The nanobody covers a largely strand-built face of its target, a cold-shock domain (CSD) protein from Chondromyces. This face mixes exposed aromatic rings and other nonpolar side chains with lysines and arginines, and the loops at its edges add acidic residues. Cold-shock domains are best known for binding nucleic acids.

Everything here, structures and outcomes alike, is a structure model's prediction, and no experiment has tested it. Residues are numbered sequentially along each chain shown.

Target sequence: MATGTVFYFSKDKGMGVIKQDGDDAQVRVLAADIEEPETKHLITGQKVEFEVSAGAEALRALNVRVV

Starting nanobody, the first working design: QVQLQESGGGLVQAGGSLRLSCAASERSSNIEFTGWFRQGPGKEREFAAAINLSEGSTYYADSVKGRFTISRDNDKNTVYLQMNSLKPDDTAVYYCAALYVRRRGRGGRGTLEIYWGQGTQVTVSS

The two are predicted to dock like this:
């Protein structure tokens, strides 16, 4: 489990990027991977917890929830 | 390839003001979002402020609301952070960050990348 801060999220595009704590890694987030069934978007500045998936092209955040 | 250059840091007494600048090396329509993070001694790099360059929306961390104002000058590809009523706790290296959104065909999702500046030191003495 990893933590970070939402840097950007586009509601229209259903995607965003999280700045991971520690080593400044960026992690992609998709609306479908947000654990809030009523809220499929994030807001810049929110603290989040997530699991990191080591994808072939980019790190991806799974099971994202606001903390 | 865009490079970000911060300036405006320095030493200031508590209660004072500074204005930071983040200049992008070239104009780019793919920069949609620019913000500032800061890293105090022994702390994690934390969000301070950001501006959405296409919509004009601004965002602030609770710790800086009412004291910091982010703005932009599109003619100079520069984003500013006006910092008023500075406190010793605002002492940090301030990093500019810009978000690139790269489009992939009609109606498709783009690629998102964060570009960071080198940082500028702000020191607030009591």
């Amino acid at each position: 489990m990893a933590t970070g801060t939402v840097f950007y999220f586009s509601k229209d595009k259903g995607m965003g990027v999280i700045k991971q704590d520690g080593d400044d890694a960026q992690v992609r987030v998709l609306a479908a991977d947000i654990e809030e069934p009523e809220t499929k978007h994030l807001i810049t500045g929110q603290k989040v917890e997530f699991e990191v998936s080591a994808g072939a092209e980019a790190l991806r955040a799974l099971n994202v929830r606001v903390v | 390839q865009v490079q970000l250059q911060e300036s405006g840091g320095g030493l200031v007494q508590a209660g004072g003001s500074l204005r930071l600048s983040c200049a992008a090396s070239e104009r780019s329509s793919n920069i949609e979002f620019t913000g500032w993070f800061r890293q105090g001694p022994g702390k994690e790099r934390e969000f301070a402020a950001a501006i959405n360059l296409s919509e004009g929306s601004t965002y602030y961390a609770d710790s800086v609301k009412g004291r910091f104002t982010i703005s932009r000058d599109n003619d100079k590809n520069t984003v500013y952070l006006q910092m008023n009523s500075l406190k010793p706790d605002d002492t940090a290296v301030y990093y500019c960050a810009a978000l690139y959104v790269r489009r992939r065909g009609r109606g498709g999702r783009g690629t998102l990348e964060i570009y960071w500046g080198q940082g500028t030191q702000v020191t607030v003495s009591s």

In the starting model, the nanobody's third loop (CDR3) lies along the middle of this face. L99 and L112 reach the target's Y8, and I114 sits against the target's F7, V17 and Q26. From CDR1, F33 meets F7, Y8 and T44. From CDR2, Y59 meets I43 and T44. The framework also takes part: F37 and W116 lie against K19, F47 covers T5, T44 and G45, E44 hydrogen-bonds to the backbone of G22, and R45 forms a salt bridge with D24.

Q: In CDR3, L99 touches the target's F7 and Y8, while L112 covers Y8, M15 and G16 and makes a backbone hydrogen bond to Q26. What happens with L99→A and L112→E together?

A: The variant underperforms the working design in silico, so neither substitution is kept. The model no longer places the binder confidently, which leaves no new contacts to read. One likely reason is that E112 puts a charge where a nonpolar side chain had met Y8 and M15. The trial cannot separate that from the trimming of L99.

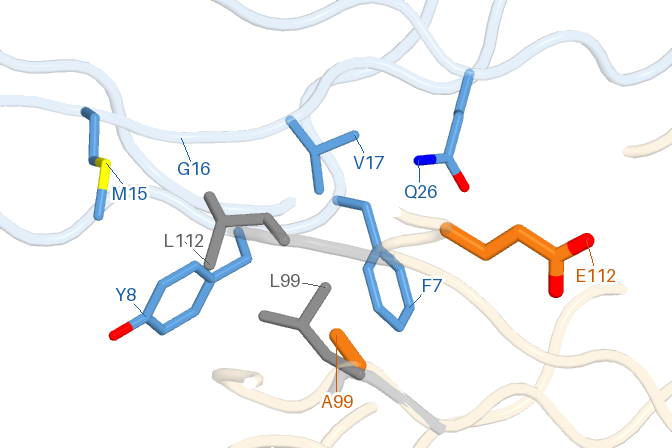
L99→A and L112→E, modelled onto the earlier design's pose, with the old side chains in gray, the new ones in orange and the target's F7, Y8, M15, G16, V17 and Q26 in blue. These views use one predicted model apiece and draw its polar contacts as dashes; the discussion ignores those that don't recur across predictions.

Q: Three substitutions now come together: F33→N in CDR1, Y59→L in CDR2 and R103→N in CDR3. F33 rests on the target's F7, Y8 and T44, Y59 rests on I43 and T44, and R103 sits near K13, a residue of like charge. How does the variant fare?

A: The predicted effect is strongly negative, and the working design is unchanged. The confident placement is lost, so the fate of each contact is unknown. Removing the like charge near K13 does not rescue the variant. Two aromatic rings disappear at once, which may cost nonpolar contact, but the blame cannot be divided.

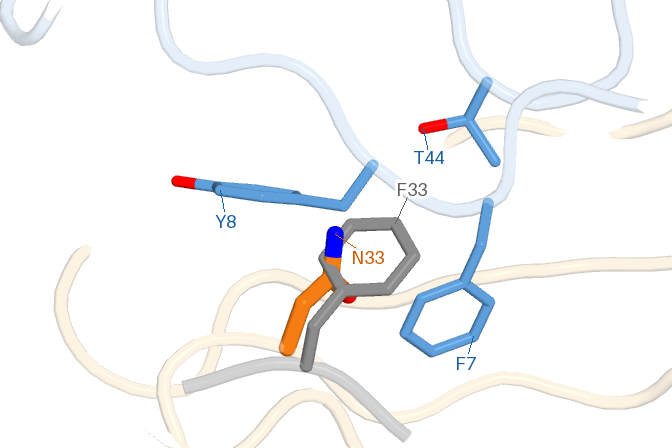
F33→N beside the target's F7, Y8 and T44.

Q: What if F33 becomes methionine, along with N52→Y in CDR2 and L112→T in CDR3? N52 makes only slight contact with the target's Y8, while F33 and L112 both lean on it.

A: This variant is predicted to impair binding, and the working design stands. Once more no trustworthy interface emerges. Threonine is smaller and more polar than leucine, so T112 probably covers the target's Y8 and M15 less well. M33 and Y52 changed at the same time, however, and either could contribute.

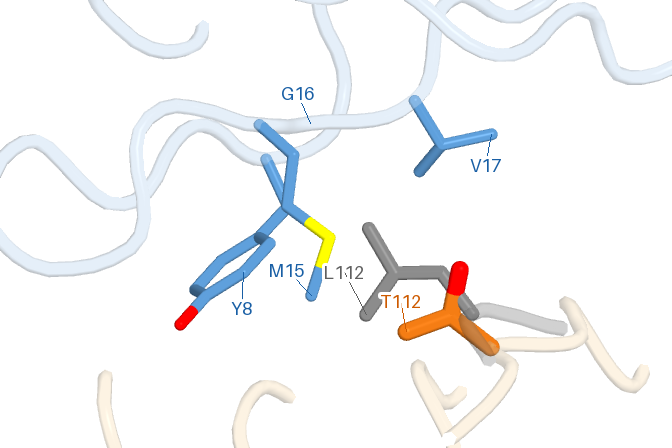
L112→T, modelled onto the earlier design's pose, near the target's Y8, M15, G16 and V17.

Q: L99→M is a single substitution in CDR3, exchanging one nonpolar side chain for another against the target's F7 and Y8. Is it tolerated?

A: No: the variant underperforms by a wide margin in silico, and L99 stays. The model gives no dependable position for M99. Both side chains are nonpolar and similar in size, so the known contacts do not explain so large a drop.

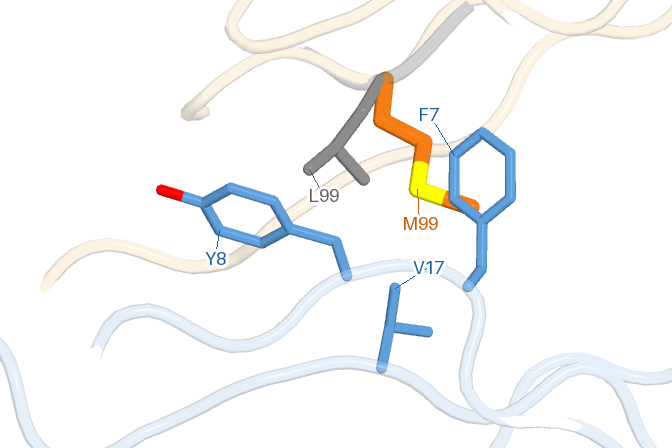
L99→M, modelled onto the earlier design's pose, near the target's F7, Y8 and V17.

Q: In CDR1, E32 hydrogen-bonds to the target's Y8. What does E32→Y do?

A: Predicted binding is greatly impaired, and the working design keeps E32. The new tyrosine has no reliably modelled contacts. The substitution replaces a charged side chain with a bulkier aromatic one, and that added bulk may be hard to fit beside Y8.

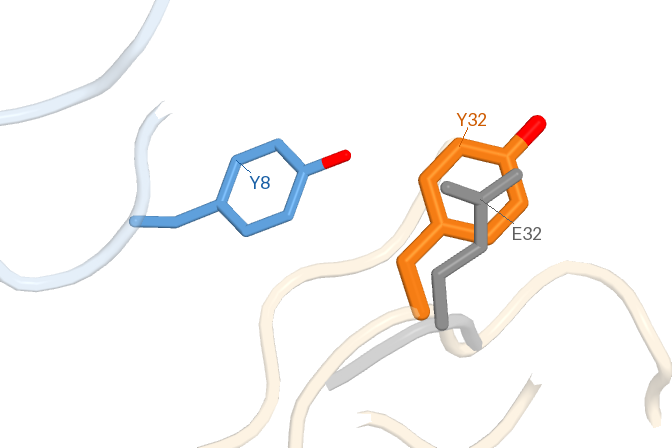
E32→Y, modelled onto the earlier design's pose, near the target's Y8.

Q: L112→G is paired with E113→Q, its neighbor in CDR3. L112 covers the target's Y8, M15 and G16, whereas E113 only just meets Q26. What is the result?

A: In silico the pair underperforms the working design, which carries on as before. The binder is not placed with confidence. Glycine has no side chain to cover Y8 and M15, a plausible reason for the loss. E113 had little contact to lose, though its part is not tested separately.

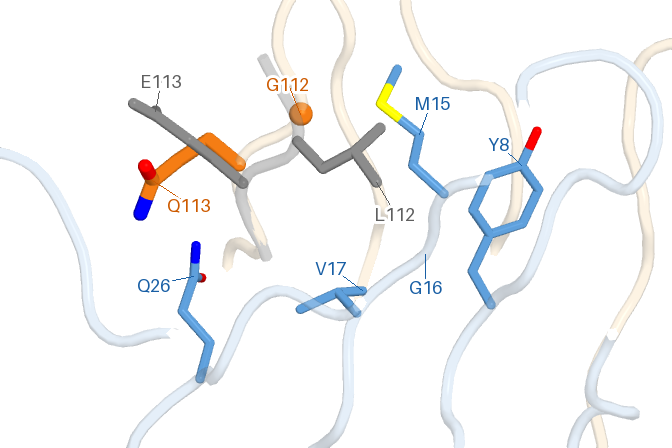
L112→G and E113→Q, modelled onto the earlier design's pose, near the target's Y8, M15, G16, V17 and Q26.

Q: Three CDR3 positions change here: A97→Y, R103→S and R109→H. A97 touches the target's F7. R103 lies near K13 and R109 near R28, both pairs of like charge, and R109 also rests on M15. Does easing the repulsion help?

A: It does not show up as a gain: the predicted effect is strongly negative, and none of the three is kept. The interface is no longer modelled confidently. A much larger side chain at 97 may crowd the place where alanine met F7, but this trial does not isolate it.

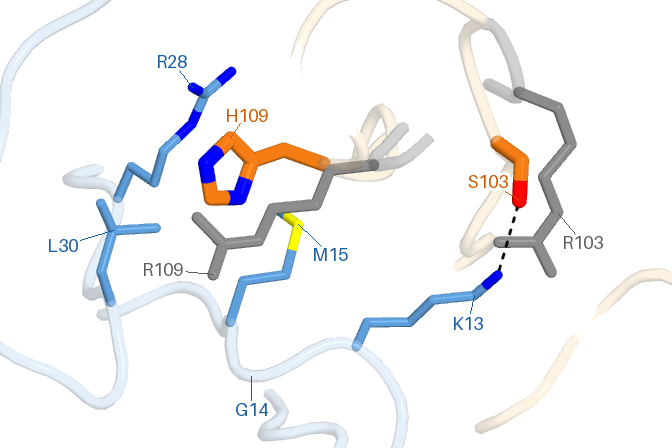
R103→S and R109→H near the target's K13, G14, M15, R28 and L30.

Q: Y59→H alters the CDR2 residue that meets the target's I43 and T44, and L99→I alters the CDR3 residue that meets F7 and Y8. How does the pair perform?

A: Far worse than the working design in silico, so Y59 and L99 both remain. No confident contacts are available for either new side chain. Histidine is more polar than tyrosine and may suit I43 less well, while isoleucine is as nonpolar as leucine. Which one matters more is unresolved.

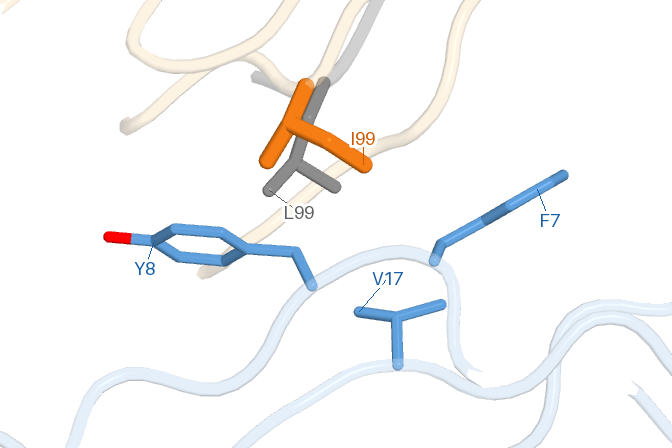
L99→I near the target's F7, Y8 and V17.

Q: A98 in CDR3 has only slight contact with the target's F7. Could A98→L, a larger nonpolar side chain, gain more?

A: The variant is predicted to impair binding severely, and A98 is retained. The model finds no settled interface for L98. Since A98 contributed so little contact, the loss cannot be traced to anything it was doing at the target, and the contacts leave it unexplained.

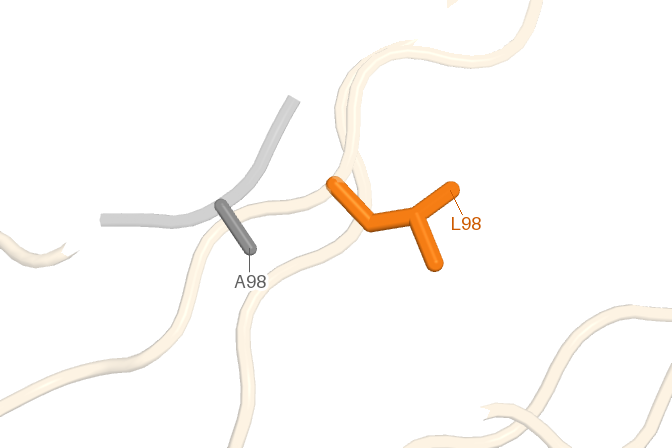
A98→L, with no target residue close enough to be drawn.

Q: Now A50→V in CDR2 joins L99→F and G110→S in CDR3. A50 is at the edge of contact with the target's T44, G110 is similarly marginal beside M15 and R28, and L99 rests on F7 and Y8. What follows?

A: A large predicted loss follows, and the working design does not change. Confidence in the placement disappears again. All three side chains grow, so crowding is a reasonable suspicion, with F99 the largest newcomer. The trial does not show which substitution is responsible.

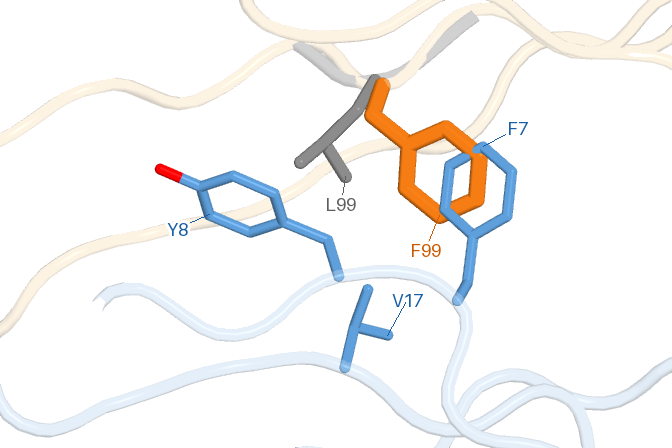
L99→F, modelled onto the earlier design's pose, near the target's F7, Y8 and V17.

Q: F33→A is made alone in CDR1. It strips away an aromatic ring that touches the target's F7, Y8 and T44. What is the outcome?

A: The variant outperforms the working design by a wide margin in silico, and A33 is carried forward. A33 itself only grazes F7 and Y8. Elsewhere, E32 now rests on Y8, L99 reaches V17 and W116 reaches D24, although R109 lets go of M15. A smaller side chain may make room for its neighbors to settle closer.

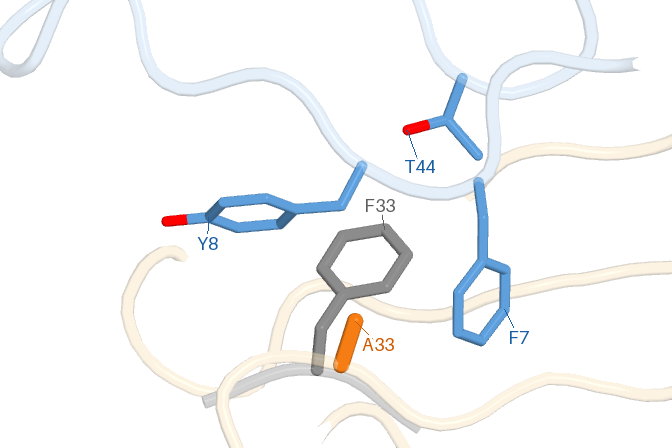
F33→A near the target's F7, Y8 and T44.

Q: With A33 in place, E32 contacts and hydrogen-bonds to the target's Y8 and forms a salt bridge with K13. What does the charge reversal E32→K do?

A: The predicted effect is neutral, and the working design keeps E32. K32 still lies against Y8, but the hydrogen bond and the salt bridge are gone. Losing a favorable charge pair would be expected to hurt. That it does not suggests the pair carries little weight in this model.

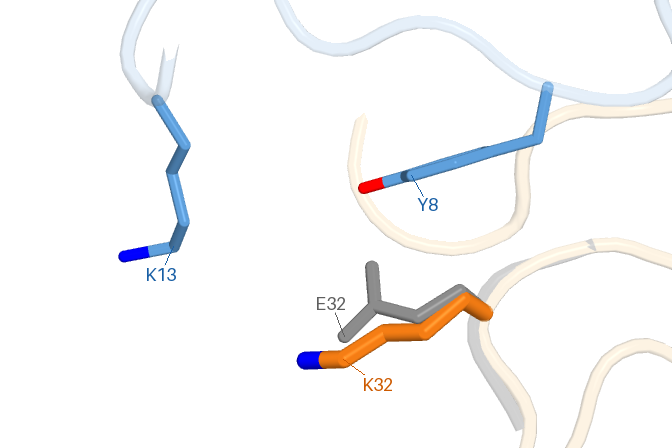
E32→K near the target's Y8 and K13.

Q: Y59→F in CDR2 is combined with L112→E and I114→V in CDR3. L112 covers the target's Y8, M15 and V17, I114 covers F7, V17 and Q26, and both make backbone hydrogen bonds to Q26. How does this trio compare?

A: It falls far behind the working design in silico, and none of it is adopted. F59 keeps its contacts with I43 and T44. E112 gains a salt bridge with R28 but loses Y8, V114 loses V17, and both backbone bonds to Q26 vanish, although G110 gains one to R28. The new charge pair probably does not repay the lost nonpolar contact.

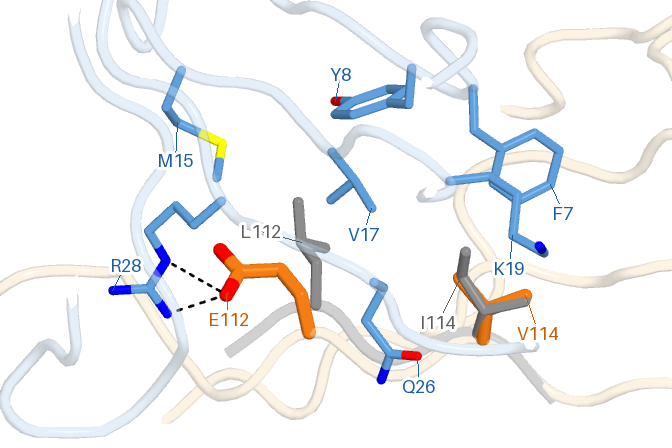
L112→E and I114→V near the target's F7, Y8, M15, V17, K19, Q26 and R28.

Q: Next come Y59→S in CDR2 and A97→S and L112→F in CDR3. Y59 meets the target's I43 and T44, A97 slightly touches F7, and L112 covers Y8, M15 and V17. What does the combination do?

A: Predicted binding is much impaired, and all three substitutions are dropped. S59 hydrogen-bonds to the backbone of T44 but no longer reaches I43. S97 sits against F7. F112 holds Y8, M15 and V17, yet its backbone bond to Q26 is lost. The small, polar S59 may cover too little nonpolar surface, though no single change is isolated.

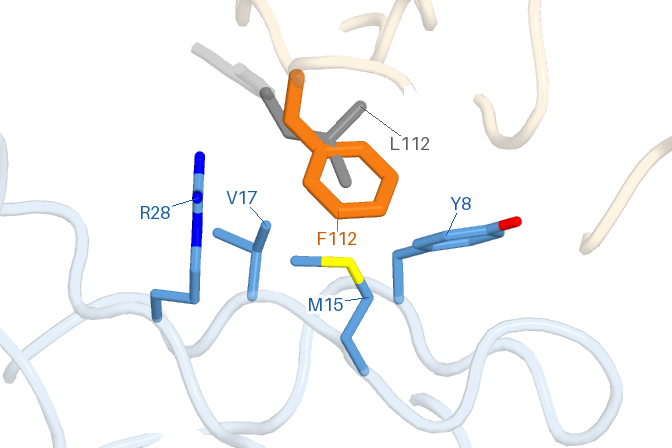
L112→F near the target's Y8, M15, V17 and R28.

Q: Y59→V shortens the CDR2 side chain at the target's I43 and T44, while R109→M replaces a charged CDR3 residue that currently has no steady contact. Is this a better balance?

A: Not in silico, where the variant underperforms badly and the working design holds. V59 keeps T44 but loses I43, and M109 picks up M15. Valine is smaller than tyrosine and so covers less, which may outweigh the new contact. Losing the arginine's charge could matter too.

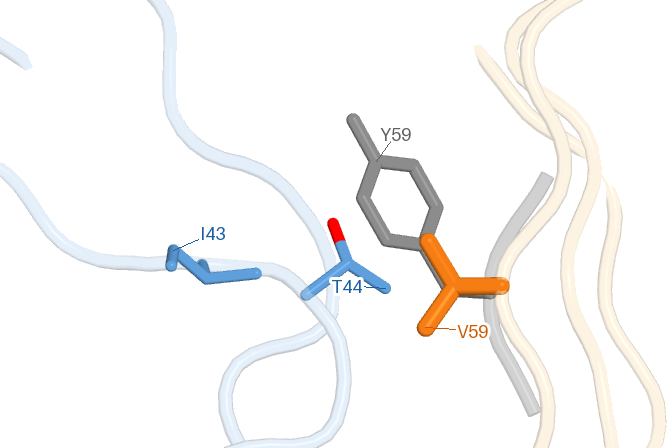
Y59→V near the target's I43 and T44.

Q: G110 in CDR3 has no steady contact with the target. What does G110→E alone achieve near the basic K13?

A: Essentially nothing in predicted binding, so G110 stays for now. E110 does form a salt bridge with K13, as their opposite charges allow. One more charge pair at this exposed edge evidently need not shift the prediction.

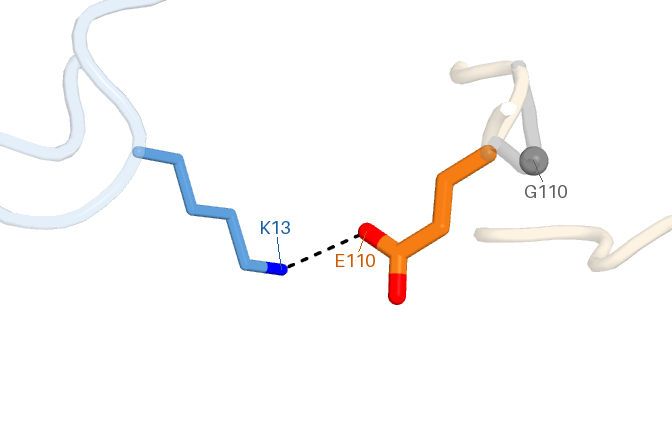
G110→E near the target's K13.

Q: L99→A, T111→S and L112→F are now made together in CDR3. L99 meets the target's F7, Y8 and V17, T111 just reaches E57, and L112 covers Y8, M15 and V17. How does this set fare?

A: The set outperforms the working design in silico, and A99, S111 and F112 all go forward. A99 keeps F7 and Y8. F112 spreads over Y8, S10, K13, M15, G16 and V17, though it gives up the backbone bond to Q26. S111 only skims M15 and R28. A33 now rests on Y8 and I114 on K19, while W116 leaves D24. The larger ring at 112 may be easier to fit beside a small residue at 99, but the three are not separated.

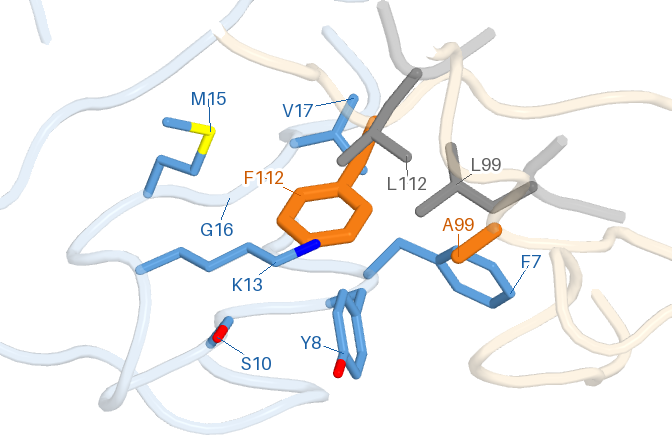
L99→A and L112→F near the target's F7, Y8, S10, K13, M15, G16 and V17.

Q: R104→L removes a CDR3 salt bridge with the target's E57, and S111→T restores a threonine that, like the serine, would sit at the margin of M15 and R28. Does this matter?

A: The prediction barely moves, and the working design keeps R104 and S111. L104 has only faint contact with E57, and T111 behaves like S111. The salt bridge to E57 therefore seems dispensable here, unless the second substitution masks a small cost.

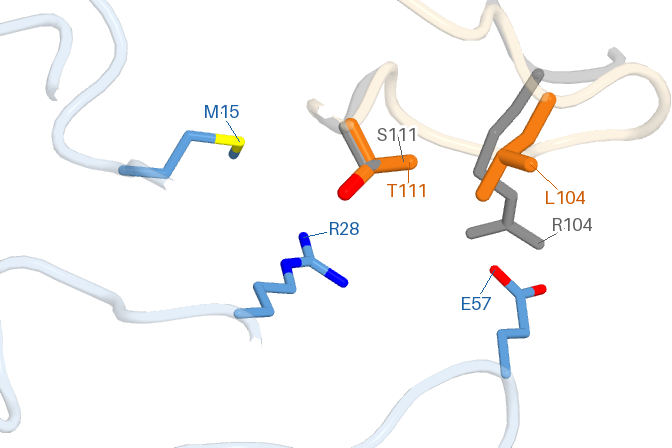
R104→L and S111→T near the target's M15, R28 and E57.

Q: V101→L lengthens a nonpolar CDR3 side chain that slightly touches the target's K13, and G110→E brings an acid to the same lysine. What do they do together?

A: The pair is predicted to improve binding, and L101 and E110 join the working design. L101 now lies against K13, E110 forms a salt bridge with it, and R109 gains another with E57. Because E110 alone was neutral in an earlier background, L101 or the pairing may matter more, but that remains an inference.

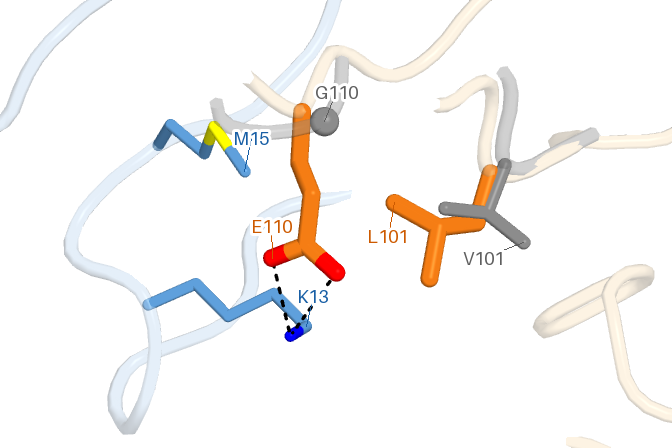
V101→L and G110→E near the target's K13 and M15.

This last variant is the overall best. It far outperforms the starting nanobody in silico, with a confidently modelled interface, and differs by F33→A, L99→A, V101→L, G110→E, T111→S and L112→F.

Final nanobody: QVQLQESGGGLVQAGGSLRLSCAASERSSNIEATGWFRQGPGKEREFAAAINLSEGSTYYADSVKGRFTISRDNDKNTVYLQMNSLKPDDTAVYYCAAAYLRRRGRGGRESFEIYWGQGTQVTVSS

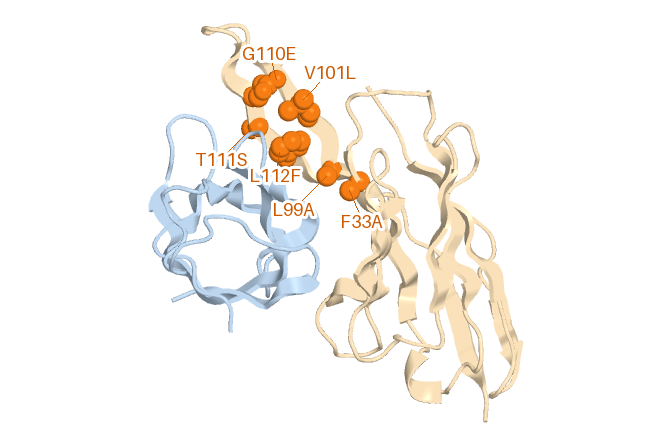
The whole final complex, with the target in pale blue, the binder in pale orange and the side chains that differ from the start as orange spheres.

Q: What does this target want from a binder?

A: The predictions favor a nonpolar CDR3 core over the target's F7, Y8, M15 and V17, with charged residues around it. Position 33 favors alanine, the clearest lesson because that substitution was tested alone. Position 112 favors a large nonpolar side chain: glutamate, threonine and glycine all appear in losing variants, while phenylalanine loses in one combination and wins beside A99. Alanine at 99 likewise succeeds only in that company. At 114, isoleucine covers F7, V17, K19 and Q26, and its one trimming to valine came in a losing trio.

Tyrosine at 59 is worth keeping for I43 and T44, since every replacement sits in a losing variant, though never alone. Small residues look safest at 97 and 98, where only the leucine at 98 was tested singly. Position 32 accepts either charge but not tyrosine, judging from different backgrounds. Near K13, leucine at 101 with glutamate at 110 is favored as a pair. R104 and R109 can both reach E57, but the first of these salt bridges looks optional. The framework contacts of F37, E44, R45, F47 and W116 persist in the final model, yet their importance is untested.

What the predictions advise against is bulk at 33, a charge or a very small residue at 112, and trust in a new salt bridge to make up for lost nonpolar contact.